User: What surface of the target does this minibinder cover? The target is a lysozyme inhibitor LprI N-terminal domain-containing protein from Neisseriaceae.

Target sequence: MKYPILLVLLMAATAAQAASSQEYVFKDQPFESGSLSMDGKDFSISTISSRGNLCDLGGRLKNNIYRDDEGCEIHFAFSGNKVRVTTPETAQEACSKYCGFNAHFANDYYRLPVACTETAAKNSEQHFQTAYRAKQYTQAAQIKQQYLTACNSFMFITEQMRARNDLAVAYKNSGNKTACRAALQPLRRHWNDKAEHHSYVYRDAFMKELAAAKFNWNACR

Starting binder, 67 residues: MKPFYTLSEEQKAEIRRLLRRIKNPDIKRQLTDYFNRRFFTPRGSRVRVSGRQYRRILWVLEEGVKA

The two are predicted to dock like this:
Amino acid sequence: MKYPILLVLLMAATAAQAASSQEYVFKDQPFESGSLSMDGKDFSISTISSRGNLCDLGGRLKNNIYRDDEGCEIHFAFSGNKVRVTTPETAQEACSKYCGFNAHFANDYYRLPVACTETAAKNSEQHFQTAYRAKQYTQAAQIKQQYLTACNSFMFITEQMRARNDLAVAYKNSGNKTACRAALQPLRRHWNDKAEHHSYVYRDAFMKELAAAKFNWNACR
Amino acid sequence: MKPFYTLSEEQKAEIRRLLRRIKNPDIKRQLTDYFNRRFFTPRGSRVRVSGRQYRRILWVLEEGVKA
């Protein structure tokens, strides 16, 4: 699975369902994953905390509020491309049943840009691979850089790392070792991370991409 | 296709199968307790999910099995 977290973000994008289905995700929270799907008044929320604990809930809104029969109350504030999901203090205990330990679904959810949808991501990856296999490394780097620039804020950390590694390799093969290292520079903050510092949910992929980043950094000396 | 649905018996069986394969005792207890409470009660069995939500569930369980 090339984009394991990204694949959970969007699966129902057909022409008819796209007209009625709205997808919102966490922004700038790369160690967590969260999505809100709306279909008319029906919603579904799925989140993974930085420690791998889940929230899963769904229901139907009335006046932008969800209430269950056990005292949970959830408010949805829609504003342009953002949905702010909150729980009143008095309802928080009743809502905690939807989550594992120290997991929370209350957050800001942002409409996923068209360029960052599952379909657009697959197309971008195919275009990258085609250019790369044709040894058009400058073009491959341009494709990957454009995708990363547009979508980095909505990507899970392992997806960001994979994209930066692919970008770095494309720059290296184009002869641009300075741009290669620039692509990897944001990952340097993780250079000394140990496996046990990361959630089991992404640990293996993270450590694999980190090892690749170290290799590519040295290759771009 | 409907964007939200209740988990089929096959999907619930797959979740249970993956839970049984988790070897780390802390991960197994936490995920088993979560899914039992969240999806395997009479009320939980009527929870509607998206296909994306189900694939996220499988991804977490498969990572739990590998851990």
């Amino acid at each position: 699975m090339k984009y394991p977290i990204l694949l959970v973000l969007l699966m129902a994008a057909t022409a008819a369902q796209a007209a009625s289905s709205q997808e919102y995700v966490f922004k700038d929270q790369p160690f967590e994953s969260g999505s809100l799907s709306m279909d008319g008044k029906d919603f579904s929320i799925s989140t993974i905390s930085s420690r791998g604990n889940l929230c899963d809930l769904g229901g139907r809104l009335k006046n932008n509020i969800y209430r269950d029969d056990e005292g949970c109350e959830i408010h949805f504030a829609f504003s342009g491309n953002k949905v702010r999901v909150t729980t009143p203090e008095t309802a928080q205990e009743a809502c905690s049943k939807y989550c594992g330990f120290n997991a929370h679904f209350a957050n800001d959810y942002y409409r996923l840009p068209v360029a960052c949808t599952e379909t657009a991501a697959k197309n971008s990856e195919q275009h990258f691979q085609t250019a790369y296999r044709a040894k058009q490394y400058t073009q491959a780097a341009q494709i990957k850089q454009q995708y990363l620039t547009a979508c980095n804020s909505f990507m899970f950390i392992t997806e960001q790392m994979r994209a930066r590694n692919d970008l770095a390799v494309a720059y290296k093969n184009s002869g641009n070792k300075t741009a290669c290292r620039a692509a990897l520079q944001p990952l340097r903050r993780h250079w000394n991370d140990k496996a046990e510092h990361h959630s089991y949910v992404y640990r293996d992929a993270f450590m694999k991409e980190l090892a690749a980043a170290k290799f590519n950094w040295n290759a771009c000396r | 296709m409907k964007p939200f649905y209740t988990l089929s018996e096959e999907q619930k069986a797959e979740i249970r199968r993956l839970l049984r394969r988790i070897k780390n005792p802390d991960i197994k207890r936490q995920l088993t307790d979560y899914f039992n409470r969240r999806f395997f009660t009479p009320r939980g069995s009527r929870v509607r999910v998206s296909g994306r939500q189900y694939r996220r569930i499988l991804w977490v369980l498969e990572e739990g099995v590998k851990a």

Model: It covers strands bearing serines, aspartates and the hydrophobic I48 and L54, along with nearby target residues such as Y98, Y200 and V201. All structures and binding outcomes here are computed, not measured.

User: Each variant is compared with the baseline, the best design so far. Binder Y34 hydrogen-bonds to target D56 and lies against L54, C99 and G100. Does the binder bind better with Y34R?

Model: No, predicted binding is about the same, so Y34 stays. The pose shifts, and arginine hydrogen-bonds to the backbone of target K97, Y98 and C99. These bonds may offset those lost with D56.

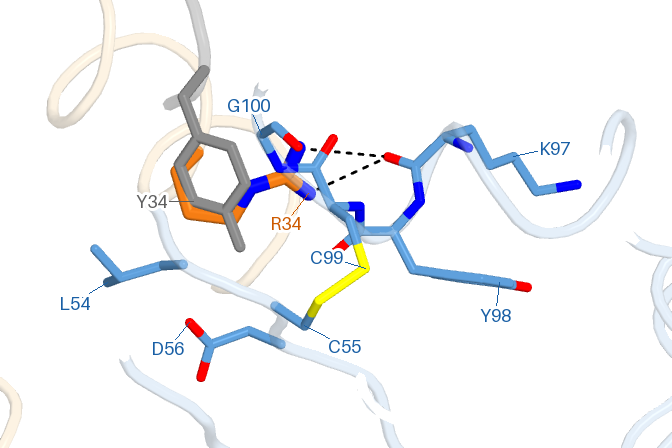
Y34R is shown with the old side chain gray, the new one orange and target residues blue, including L54, D56 and K97 to G100. Only one of the repeated predictions is pictured each time, with dashes for its possible hydrogen bonds; the text goes by what most predictions agree on, which may be fewer bonds.

User: Binder E63 rests on target Y200 and V201, near the like charge of D204. What happens to binding with E63D?

Model: It is predicted to weaken, so the mutation is dropped. Aspartate touches target V201 but loses Y200, probably because it is one carbon shorter.

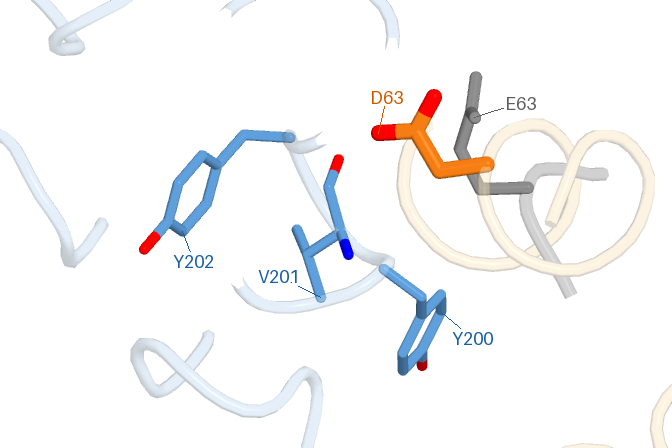
E63D is shown with target Y200, V201 and Y202.

User: Binder W59 sits against target I48 and V201. Is the W59L variant a stronger binder than the baseline?

Model: No, it is modelled as equivalent, and W59 stays. Leucine makes no lasting contact with the target, which suggests that the large ring contributes little in this design.

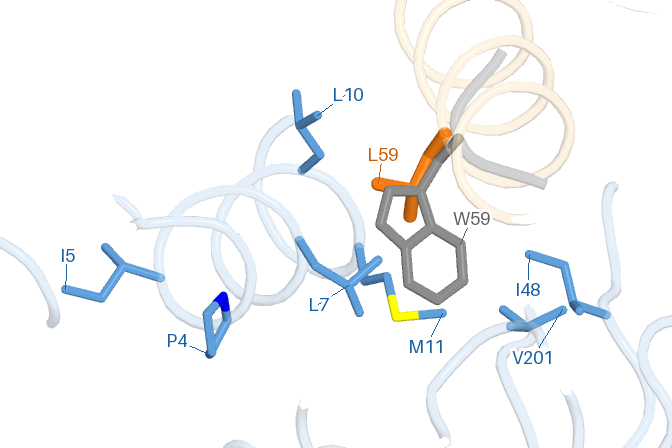
W59L is shown with target residues including P4, L7, I48 and V201.

User: Does the binder do better with E63M, replacing the glutamate that meets target Y200 and V201?

Model: No, the prediction is about the same, so E63 remains. Methionine reaches both target residues. Set beside aspartate, this suggests that reach matters more here than charge.

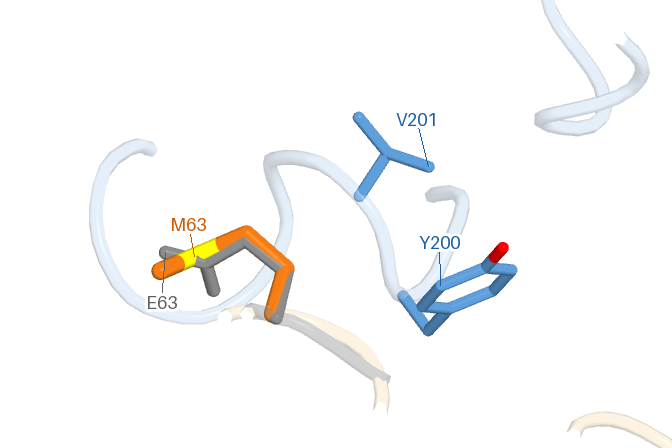
E63M is shown with target Y200 and V201.

User: Binder R48, in a loop, forms a salt bridge with target D42. What happens if we go with R48V?

Model: Predicted binding is roughly unchanged, and the baseline stands. Valine touches target G58, and its backbone hydrogen-bonds to target S44. Either these contacts compensate or the salt bridge is worth little.

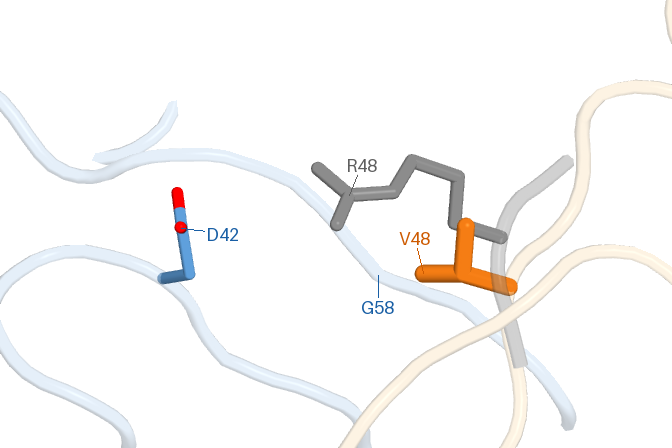
R48V is shown with target D42 and G58.

User: I27, in the binder's second helix, leans on target Y200. Is the I27E variant stronger than the baseline?

Model: No, it is predicted to be weaker, so I27 is kept. Glutamate still touches target Y200, so the contacts alone don't explain the result. Plausibly, a carboxylate pays to shed water beside an aromatic ring that suits isoleucine.

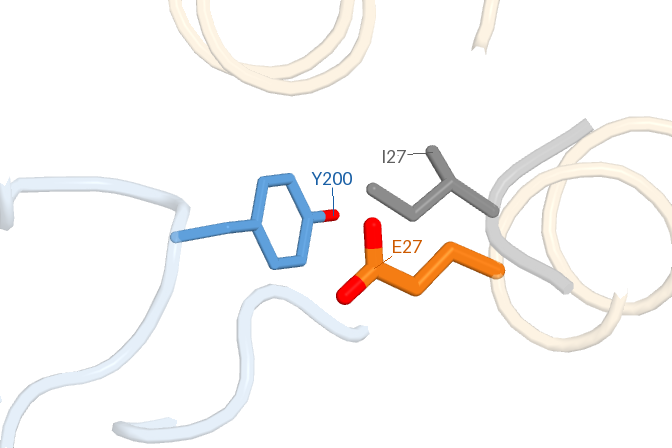
I27E is shown with target Y200.

User: R55, in the binder's fourth helix, only grazes target L10. Is binding better with R55W?

Model: No, it is computed to be about the same, and R55 stays. Tryptophan lies against Y3 and L9 near the target's N-terminus, but this added hydrophobic contact apparently brings no net benefit.

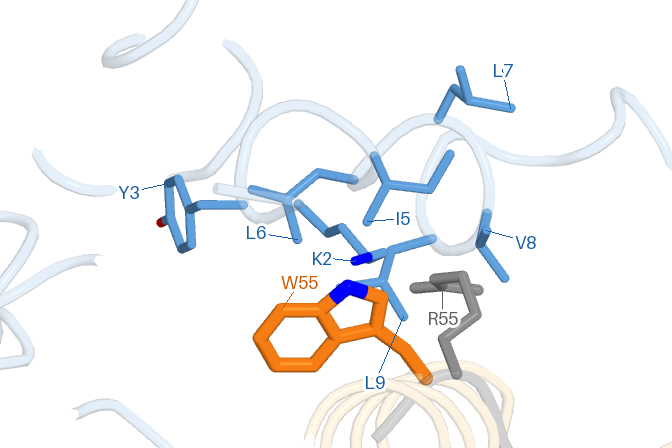
R55W is shown with the target's N-terminal residues, including Y3 and L9.

User: In the same helix, binder Q53 hydrogen-bonds to target S44 and D56 and presses against S46 and D56. What happens with Q53S?

Model: Predicted binding improves, and this variant becomes the baseline. Serine hardly reaches those residues, but binder R56 now touches target T47, and binder W59 hydrogen-bonds to the backbone of target V201. A smaller side chain may let the helix settle better on the strands, outweighing the lost hydrogen bonds.

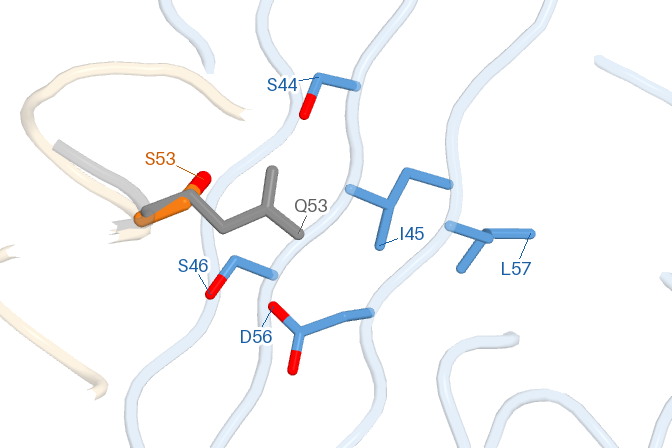
Q53S is shown with target residues including S44, S46 and D56.

User: Binder F4, in a loop, covers target S37, M38, D39, D42, F43 and S44. Is the F4M variant stronger than the new baseline?

Model: No, it is predicted to be equivalent, so F4 stays. Methionine covers the same target residues, suggesting that this patch doesn't require an aromatic ring.

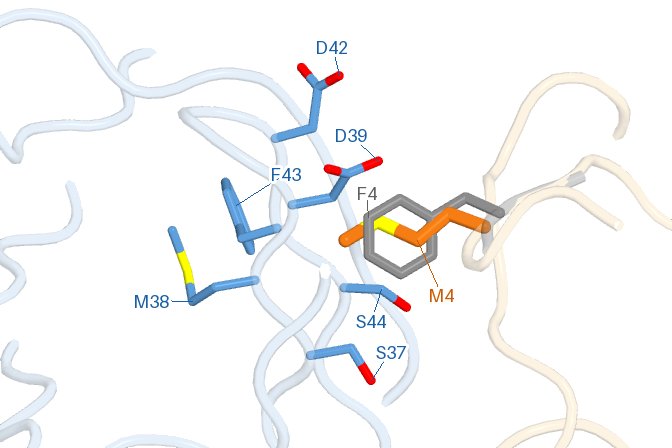
F4M is shown with target S37 to D39 and D42 to S44.

User: R38, in the binder's second helix, hydrogen-bonds to the backbone of target D56 and rests on target Y98. Does the binder bind better with R38V?

Model: Yes, it is predicted to bind better, and R38V joins Q53S in the baseline. Valine keeps the contact with target Y98 without the hydrogen bond. Binder R37 shifts its hydrogen bonding from target K97 to S96, and binder R43 trades its salt bridge with target D69 for one with E70. A compact hydrophobic group may suit the tyrosine, though these rearrangements could also contribute.

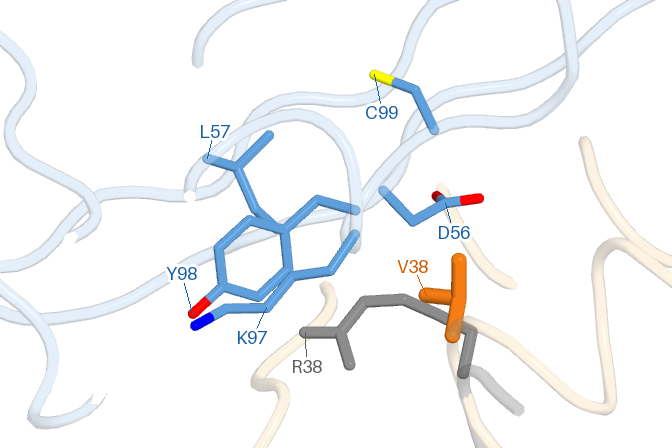
R38V is shown with target D56, L57, K97, Y98 and C99.

User: Binder F4 still spans target S37 to D39 and D42 to S44. What happens to binding with F4L?

Model: Nothing really; the prediction is roughly unchanged, and F4 remains. Leucine touches only target D39, D42 and F43, so partial coverage of this patch seems sufficient.

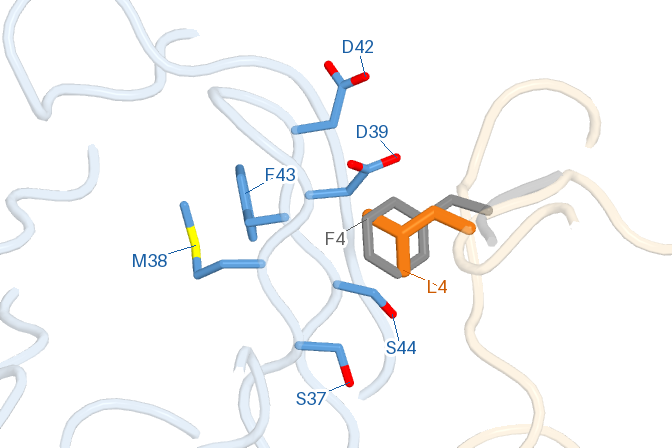
F4L is shown with target S37 to D39 and D42 to S44.

User: In this baseline, binder R48 merely brushes target S44, L57 and G58. Is the R48L variant a stronger binder?

Model: No, modelled binding is equivalent, so the mutation isn't kept. Leucine settles against target G58 and G59. Glycines have no side chains, so they probably offer it little hydrophobic surface.

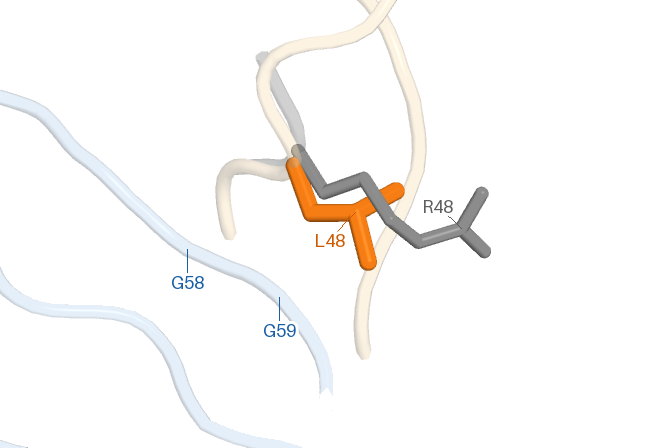
R48L is shown with target G58 and G59.

User: Does the binder bind better with R48K, at that same loosely touching position?

Model: No, expected binding is about the same, and R48 stays. Lysine keeps the charge and likewise skims target S44, L57 and G58. With valine and leucine also tolerated, this position looks peripheral.

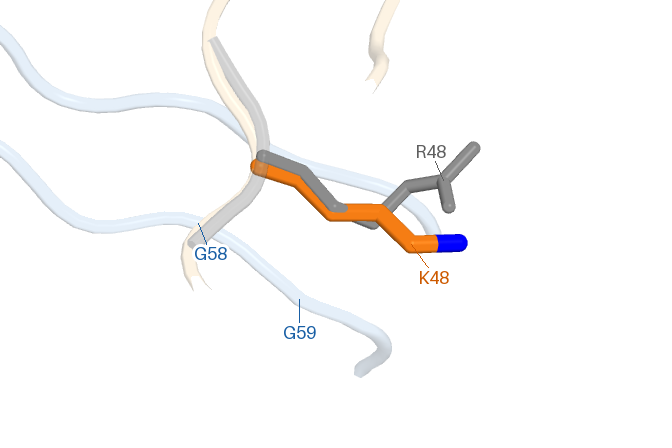
R48K is shown with target G58 and G59.

User: Binder S53 is in faint contact with target S44, S46 and D56. What happens if we go with S53A?

Model: Predicted binding is roughly unchanged, so S53 is retained. Alanine touches those residues just as lightly, and the backbone of binder S50 gains a hydrogen bond to target S44. The hydroxyl seems dispensable, which points to small size as serine's advantage over glutamine.

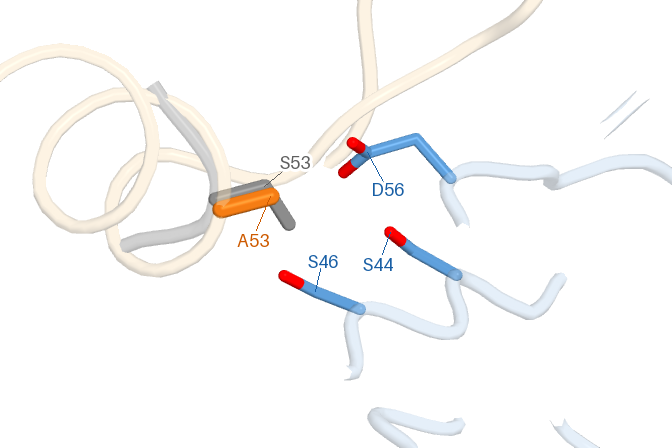
S53A is shown with target S44, S46 and D56.

User: Binder E63 still lies on target Y200 and V201, close to D204. Is the E63Q variant stronger than the baseline?

Model: No, the two are predicted to be equivalent, and E63 stays. Glutamine keeps the contacts with target Y200 and V201. As with methionine, removing the charge brings no clear gain, so repulsion from target D204 is probably minor.

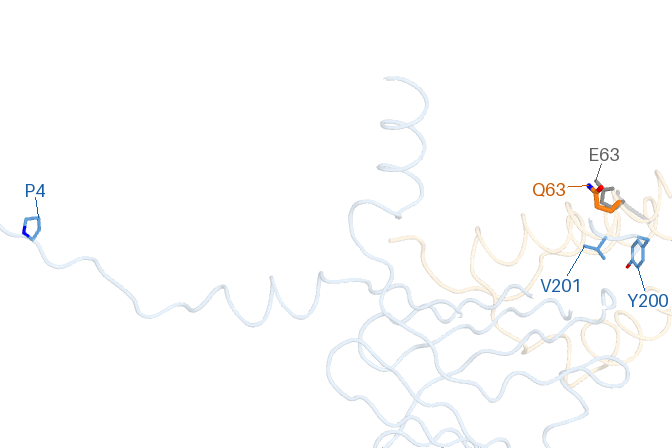
E63Q is shown with target P4, Y200 and V201.

User: Which design ranks highest overall?

Model: The variant carrying Q53S and R38V. It is predicted to bind far better than the start, and its interface is modelled with confidence.

Final sequence: MKPFYTLSEEQKAEIRRLLRRIKNPDIKRQLTDYFNRVFFTPRGSRVRVSGRSYRRILWVLEEGVKA

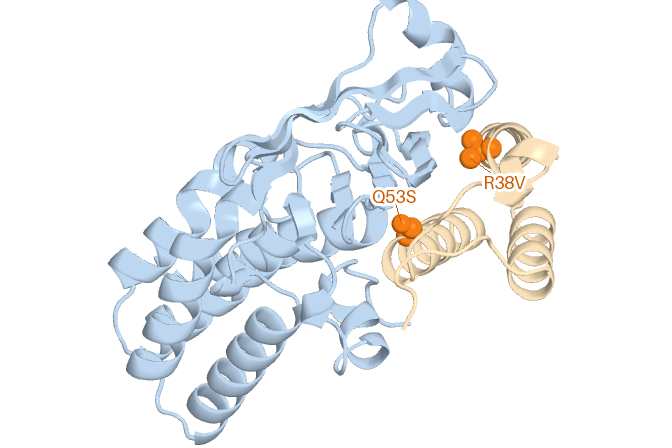
The final complex is shown with the target pale blue, the binder pale orange and the side chains changed by R38V and Q53S as orange spheres.

User: What does this target want from a binder?

Model: The predictions favor an interface carried mainly by the binder's second and fourth helices. Binder Y34 engages target L54 and D56, binder R56 hydrogen-bonds to target S33, S35 and S46, and binder V60 covers target I48, L54 and V201. No variant changes R56 or V60, so their importance is inferred from contacts alone.

At binder position 53, the predictions favor a small side chain, serine or alanine, facing the strands. At 38 they favor compact valine against target Y98, and at 27 hydrophobic isoleucine against target Y200. Binder position 63 appears to need enough length to reach target Y200 as well as V201, which glutamate, glutamine and methionine all provide. Binder positions 4, 34, 48, 55 and 59 tolerate the replacements tried, without gain.

The predictions disfavor glutamate at binder position 27 and the short aspartate at 63. They also disfavor glutamine at 53 and arginine at 38, even though both make hydrogen bonds to the target that their smaller replacements lack.